# Shaping a minibinder for the growth inhibitor PemK

The target is PemK from Rhodospirillales: MRIPDPKPGLVFRYAYTWKDQPSGTGKDRPPCLVVAIRGDGRETRVVIVPITHSPPAADVAAIEIPPAVKDRLGLDGDRSWIILTEANIDVWPSPDLRPIPGKPDHVAYGLLPLALTNRIREQIARAMREKRLRTLRRE

The starting design is an 85-residue minibinder: QNFLSYAIDELLDLAKKYGMSDDFEQALFLAIFFDEKIFYSSLKATDNLSDSEVEFLIEFFDKIQSGKDTGEEIFKFLLDFLEKQ

The target site combines a hydrophobic patch, including V47, I89 and M128, with the basic residues R38, R45, R121, R129, K131 and R137. The binder meets it mainly with its first three helices. All structures and outcomes here are computed, not measured in an assay.

Each trial makes one or two swaps in the baseline, the best binder so far.

## Helix 1 and the neighboring helices

How should the A7Y variant rank against the starting design in binding the target?

Prediction: Far above it. Neither alanine nor tyrosine at this helix 1 position keeps a steady hold on the target. Nearby, however, binder F3 gains contact with target D40 and R42, and the backbone of binder L4 hydrogen-bonds to D40. The larger ring may help indirectly by settling the binder's N-terminus. A7Y enters the baseline.

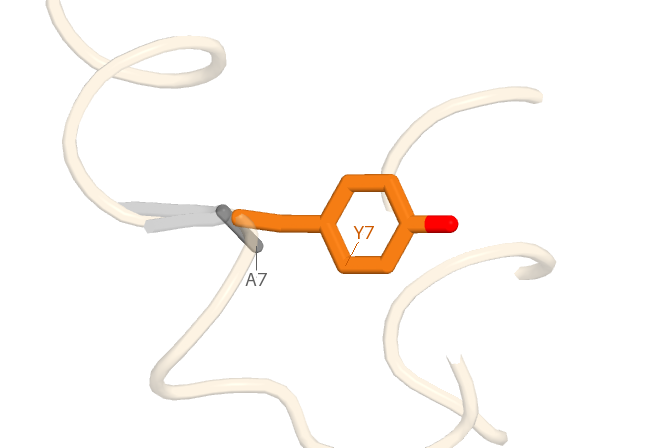
A7Y is shown with the old side chain gray and the new one orange; target residues, blue in close-ups, are too distant to appear. Each close-up shows one of several predicted models, with close polar atoms joined by dashes; the discussion ignores those that don't recur across predictions.

Do S5A and I32F strengthen or weaken the complex?

Prediction: They weaken it. In helix 1, binder S5 hydrogen-bonds to target D40 and touches E43, whereas alanine only rests against target T44. In helix 2, phenylalanine preserves the backbone hydrogen bond and packing that I32 makes with target R38. Losing the serine hydroxyl is a plausible cause, though the swaps are not tested separately. Neither is kept.

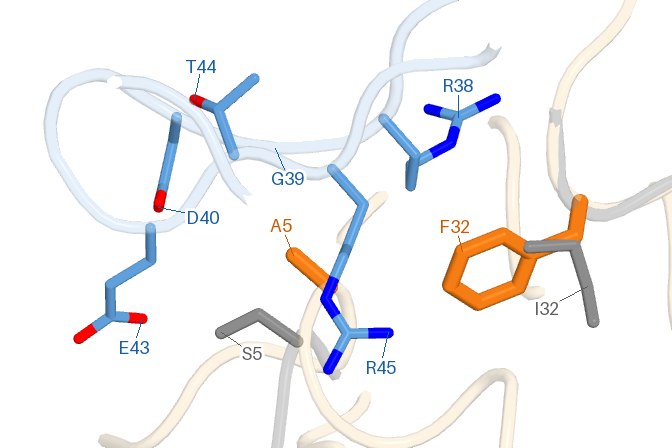
S5A and I32F are shown with target R38, D40, E43 and T44.

How does the binder with I8M and K37V compare with the baseline?

Prediction: It probably underperforms by a wide margin. In the baseline, binder I8 in helix 1 lies against target R38 and R45, while binder K37 in helix 3 forms a salt bridge with target E122. Methionine is more flexible than isoleucine, and valine has no charge. The variant cannot be placed reliably on the target, so its contacts are unknown.

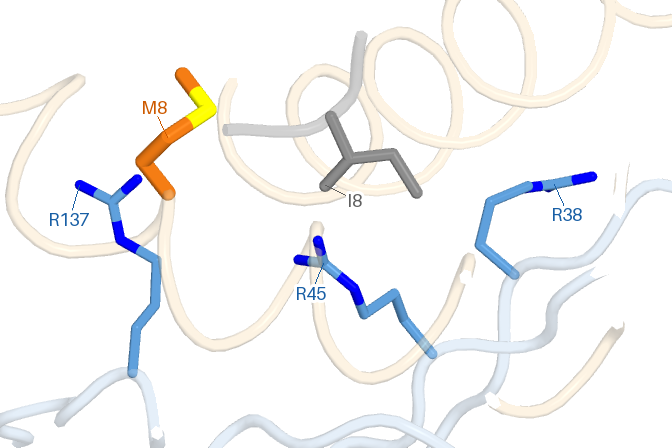
I8M is laid onto the earlier pose beside target R38, R45 and R137.

Should the variant with D22E and Q26S be considered a downgrade?

Prediction: No, an upgrade. Both swaps lie in helix 2. Binder D22 only grazes target K131, and the longer glutamate settles against it. Serine keeps the glutamine's contact with target M128, including the hydrogen bond to its backbone. Elsewhere, binder S5 gains a hydrogen bond to the backbone of target E43, while binder I32 and F33 lose packing against target R38 and R45, respectively. The added reach may help, but neither swap earns the credit alone. Both join the baseline.

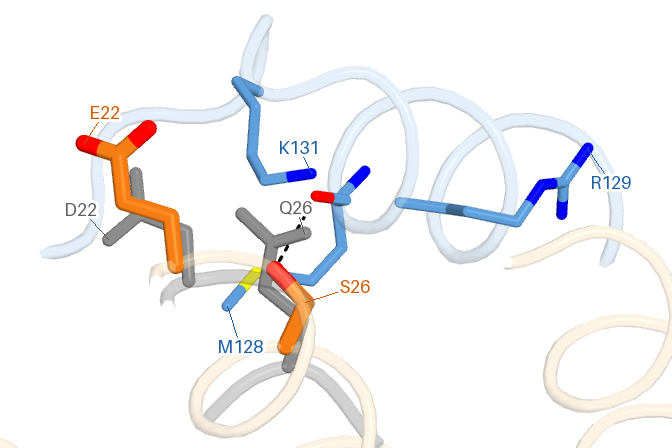
D22E and Q26S are shown with target M128, R129 and K131.

## Around the target's arginines

Where should the variant with D35F and Q65D rank against the baseline?

Prediction: Far below it. Binder D35, in the loop after helix 2, forms a salt bridge with target R121 that phenylalanine cannot make. Binder Q65, in helix 4, only brushes target R38. No dependable bound arrangement emerges for the variant, so the lost charge at position 35 remains only a suspect.

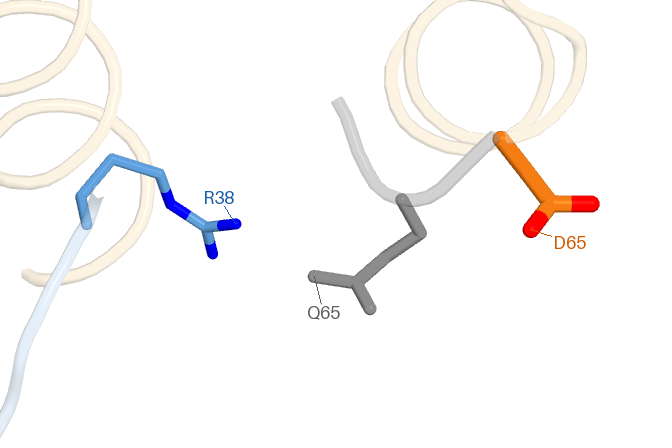
Q65D is laid onto the earlier pose beside target R38.

Does D13A strengthen or weaken the complex?

Prediction: It weakens it. Binder D13 in helix 1 forms a salt bridge with target R137, whereas alanine makes no lasting contact. Binder L12 also slips off R137, binder D9 loses its backbone hydrogen bond to it, and binder F29 leaves target I89. The carboxylate probably helps hold this arginine where neighboring residues can use it.

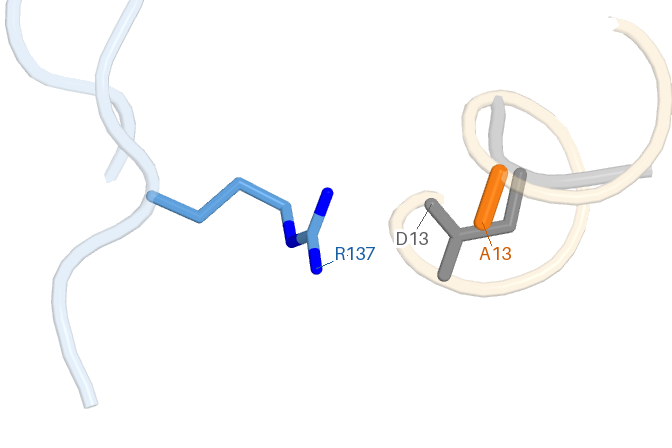
D13A is shown with target R137.

How do S5R and A45G affect the binder relative to the baseline?

Prediction: It probably does much worse. Binder S5 touches target E43 and hydrogen-bonds to its backbone; arginine, despite its complementary charge, hardly reaches that residue. In helix 3, glycine gives up most of the contact between binder A45 and target R129. A poor fit for the long arginine or a loosening of the helix by glycine could each contribute.

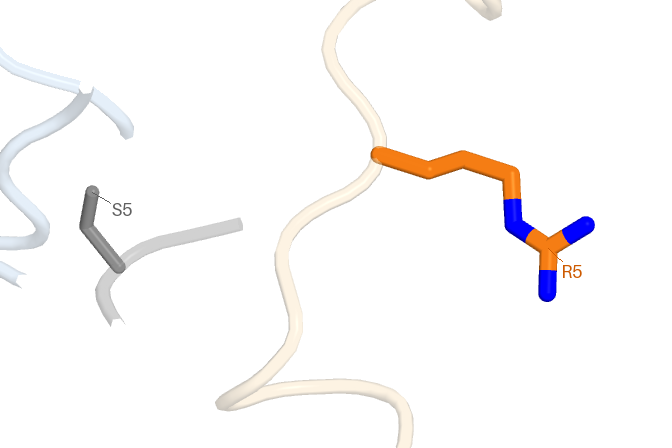
S5R is shown with the old binder laid onto the new pose and no target residue near enough to draw.

Would L4I count as a downgrade from the baseline?

Prediction: No, essentially a lateral move. At the start of helix 1, both leucine and isoleucine lean on target R38. Isoleucine adds packing and a backbone hydrogen bond to target D40, without an evident benefit. The position seems to accept either branched hydrophobic shape, and the baseline retains L4.

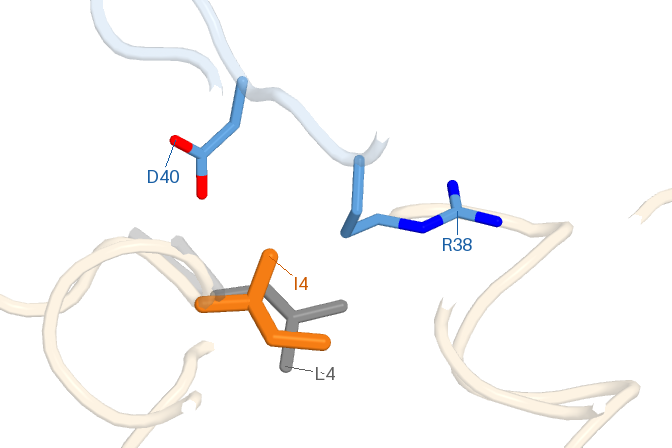
L4I is shown with target R38 and D40.

## The hydrophobic patch and its borders

How should the variant with L12V and F29M rank against the baseline?

Prediction: Far below it. Binder F29 in helix 2 nestles among target V47, I89, M128 and T135, while methionine only skims I89 and M128. In helix 1, the shorter valine loses most of the contact between binder L12 and target R137. Binder I32 and F33 gain some packing, apparently too little to compensate. Either swap may leave a costly gap.

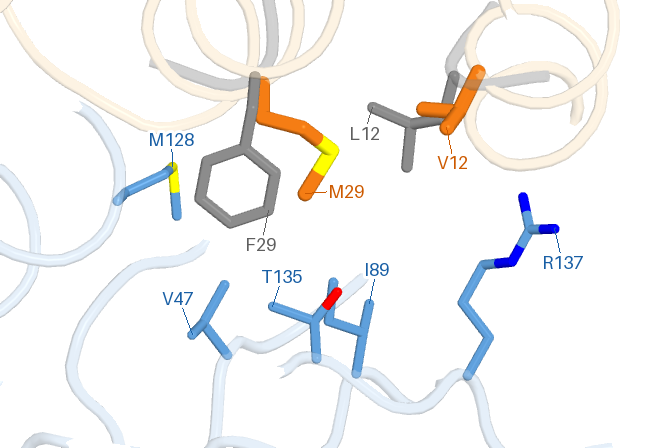
L12V and F29M are shown with target V47, I89, M128, T135 and R137.

Do D13P and F29N make the complex stronger or weaker?

Prediction: Much weaker. The variant has no trustworthy placement on the target, so the explanation rests on chemistry. Proline removes the salt bridge to target R137 and may distort helix 1. Asparagine offers a small polar group to the patch around target V47, I89 and M128, which the phenyl ring covers in the baseline.

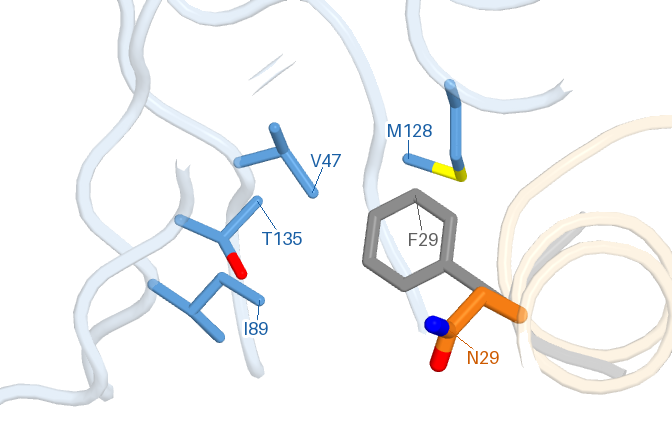
F29N is shown with target V47, I89, M128 and T135.

How does the F33I variant fare against the baseline?

Prediction: It probably falls far short. At the end of helix 2, binder F33 presses against target R38 and V47. Isoleucine makes only glancing contact with these and with target A36 and I37. Because this swap comes alone, it suggests that hydrophobicity is not enough here: the ring's reach and flat shape seem to matter.

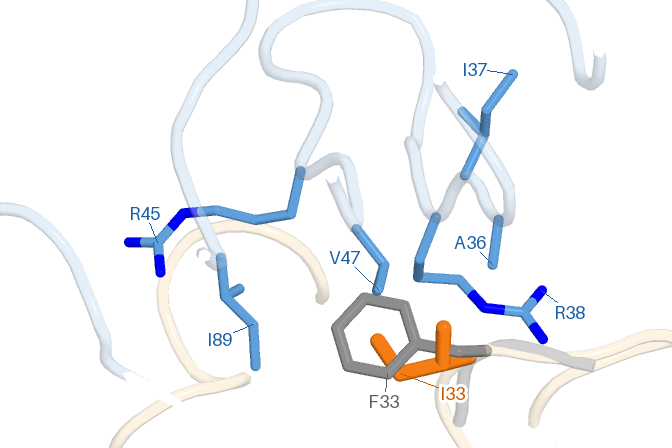
F33I is shown with target A36, I37, R38, R45, V47 and I89.

Is the variant with Y6I and I38Y a downgrade?

Prediction: Yes, a large one. In helix 1, isoleucine loses most of the contact between binder Y6 and target E43. In helix 3, binder I38 sits against target R121 and E122, whereas tyrosine meets E122 and A125. The salt bridge from binder D35 to target R121 also disappears. The bulkier ring may disturb this corner, although Y6I could share the blame.

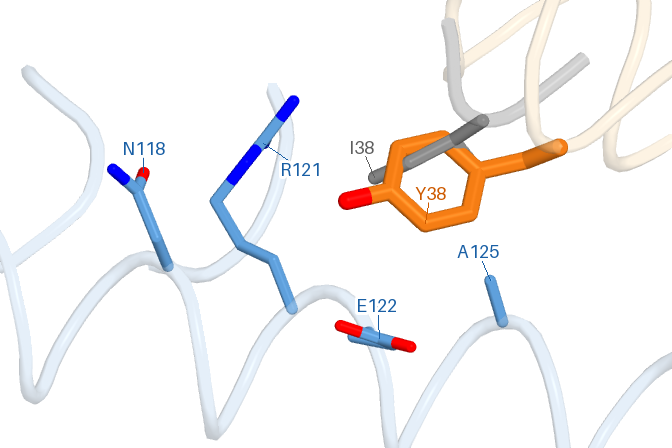
I38Y is shown with target N118, R121, E122 and A125.

## The charged rim

Where does the variant with Y6F and D35M rank against the baseline?

Prediction: Far below it. Y6F removes only a hydroxyl from the ring that touches target E43, while D35M removes the charge paired with target R121. How the variant would sit is uncertain. Both trials that replace binder D35 fare badly, which points to its salt bridge, but each includes a second swap.

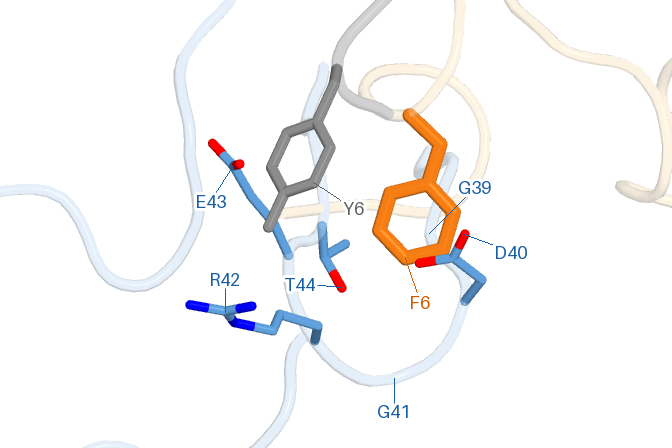
Y6F is laid onto the earlier pose beside target residues G39 through T44.

Do D9E and D23E strengthen or weaken the complex?

Prediction: They weaken it. Binder D9 in helix 1 forms salt bridges with target R45 and R137. Glutamate keeps the R45 bridge but merely rests against R137, losing both that bridge and the backbone hydrogen bond. In helix 2, D23E preserves the salt bridge to target K131. Position 9 is thus the likelier cause, suggesting that length matters as well as charge.

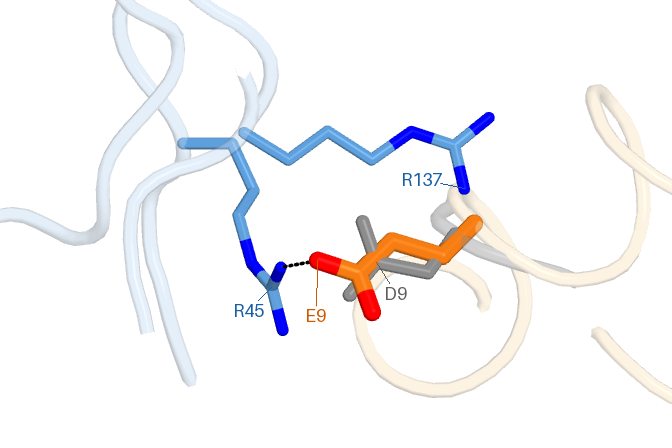
D9E is shown with target R45 and R137.

How does the binder with D9Q and Q65W compare with the baseline?

Prediction: It probably underperforms severely. Neutral glutamine still touches target R137 but forms no salt bridge with it or with R45. Tryptophan in helix 4 makes fuller contact with target R38 than binder Q65 does. The outcome fits a need for aspartate at position 9, though a cost from the tryptophan cannot be excluded.

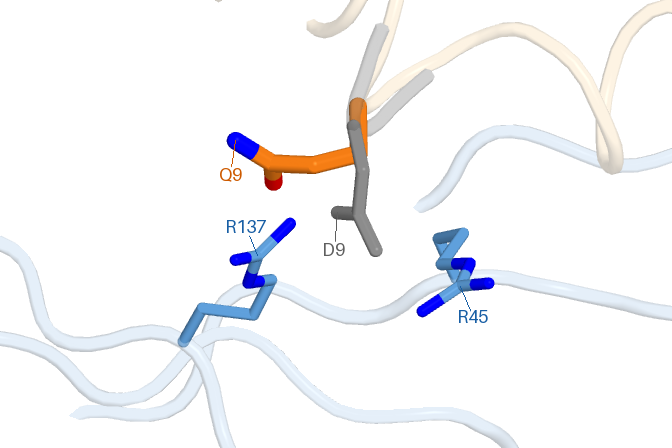
D9Q is shown with target R45 and R137.

Should A27M with S42H be considered a downgrade?

Prediction: No, an upgrade. In helix 3, binder S42 hydrogen-bonds to target R129. Histidine keeps that bond, adds another to target E122, and lies against A125, R126 and R129, while binder K37 loses its salt bridge to E122. Position 27 in helix 2 has no steady target contact before or after. The polar ring plausibly helps by spanning more of the target helix, but methionine may contribute indirectly. Both swaps join the baseline.

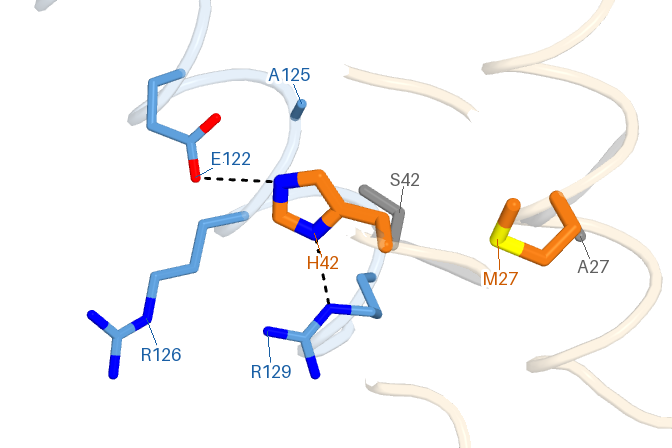
A27M and S42H are shown with target E122, A125, R126 and R129.

How should the E25K variant rank against this baseline?

Prediction: Far below it. Neither glutamate nor lysine at this helix 2 position stays in touch with the target, so the contacts do not explain the result. Reversing the charge might reduce attraction to the basic site or unsettle the binder's own fold. E25 stays.

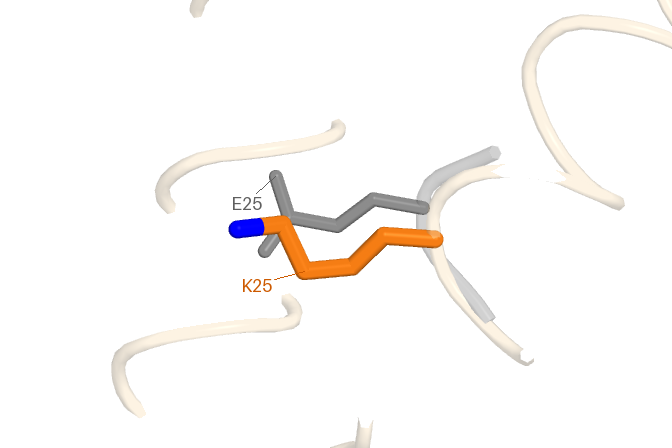
E25K is shown with no target residue near enough to draw.

## The whole interface

The best design carries A7Y, D22E, Q26S, A27M and S42H, and is predicted to bind far better than the start, with a confidently modelled interface.

Its sequence is: QNFLSYYIDELLDLAKKYGMSEDFESMLFLAIFFDEKIFYSHLKATDNLSDSEVEFLIEFFDKIQSGKDTGEEIFKFLLDFLEKQ

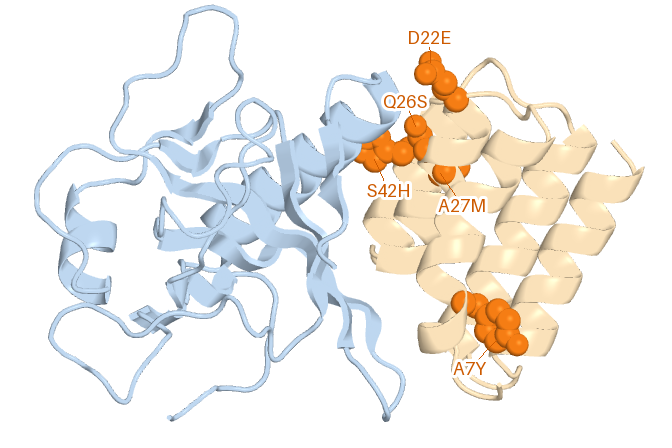
The final complex shows the target in pale blue and the binder in pale orange, with side chains that differ from the start as orange spheres.

The predictions favor an aromatic center surrounded by acids. Binder F29 and F33 cover the target's hydrophobic patch, with the clearest evidence for a ring at position 33. Around them, binder D9 pairs with target R45 and R137, binder D13 with R137, and binder D35 with target R121. Acids at binder positions 22 and 23 face target K131.

At the binder's edges, the favored design has serine at 5 and 26, branched hydrophobic residues at 8, 12 and 38, and histidine at 42, although these preferences come from paired swaps. Position 4 accepts leucine or isoleucine. Tyrosine at 7 and glutamate at 25 matter even without steady target contact.

The predictions argue against replacing the central rings with smaller or more flexible side chains, neutralizing the acids that meet target arginines, lengthening binder D9, or putting lysine at position 25.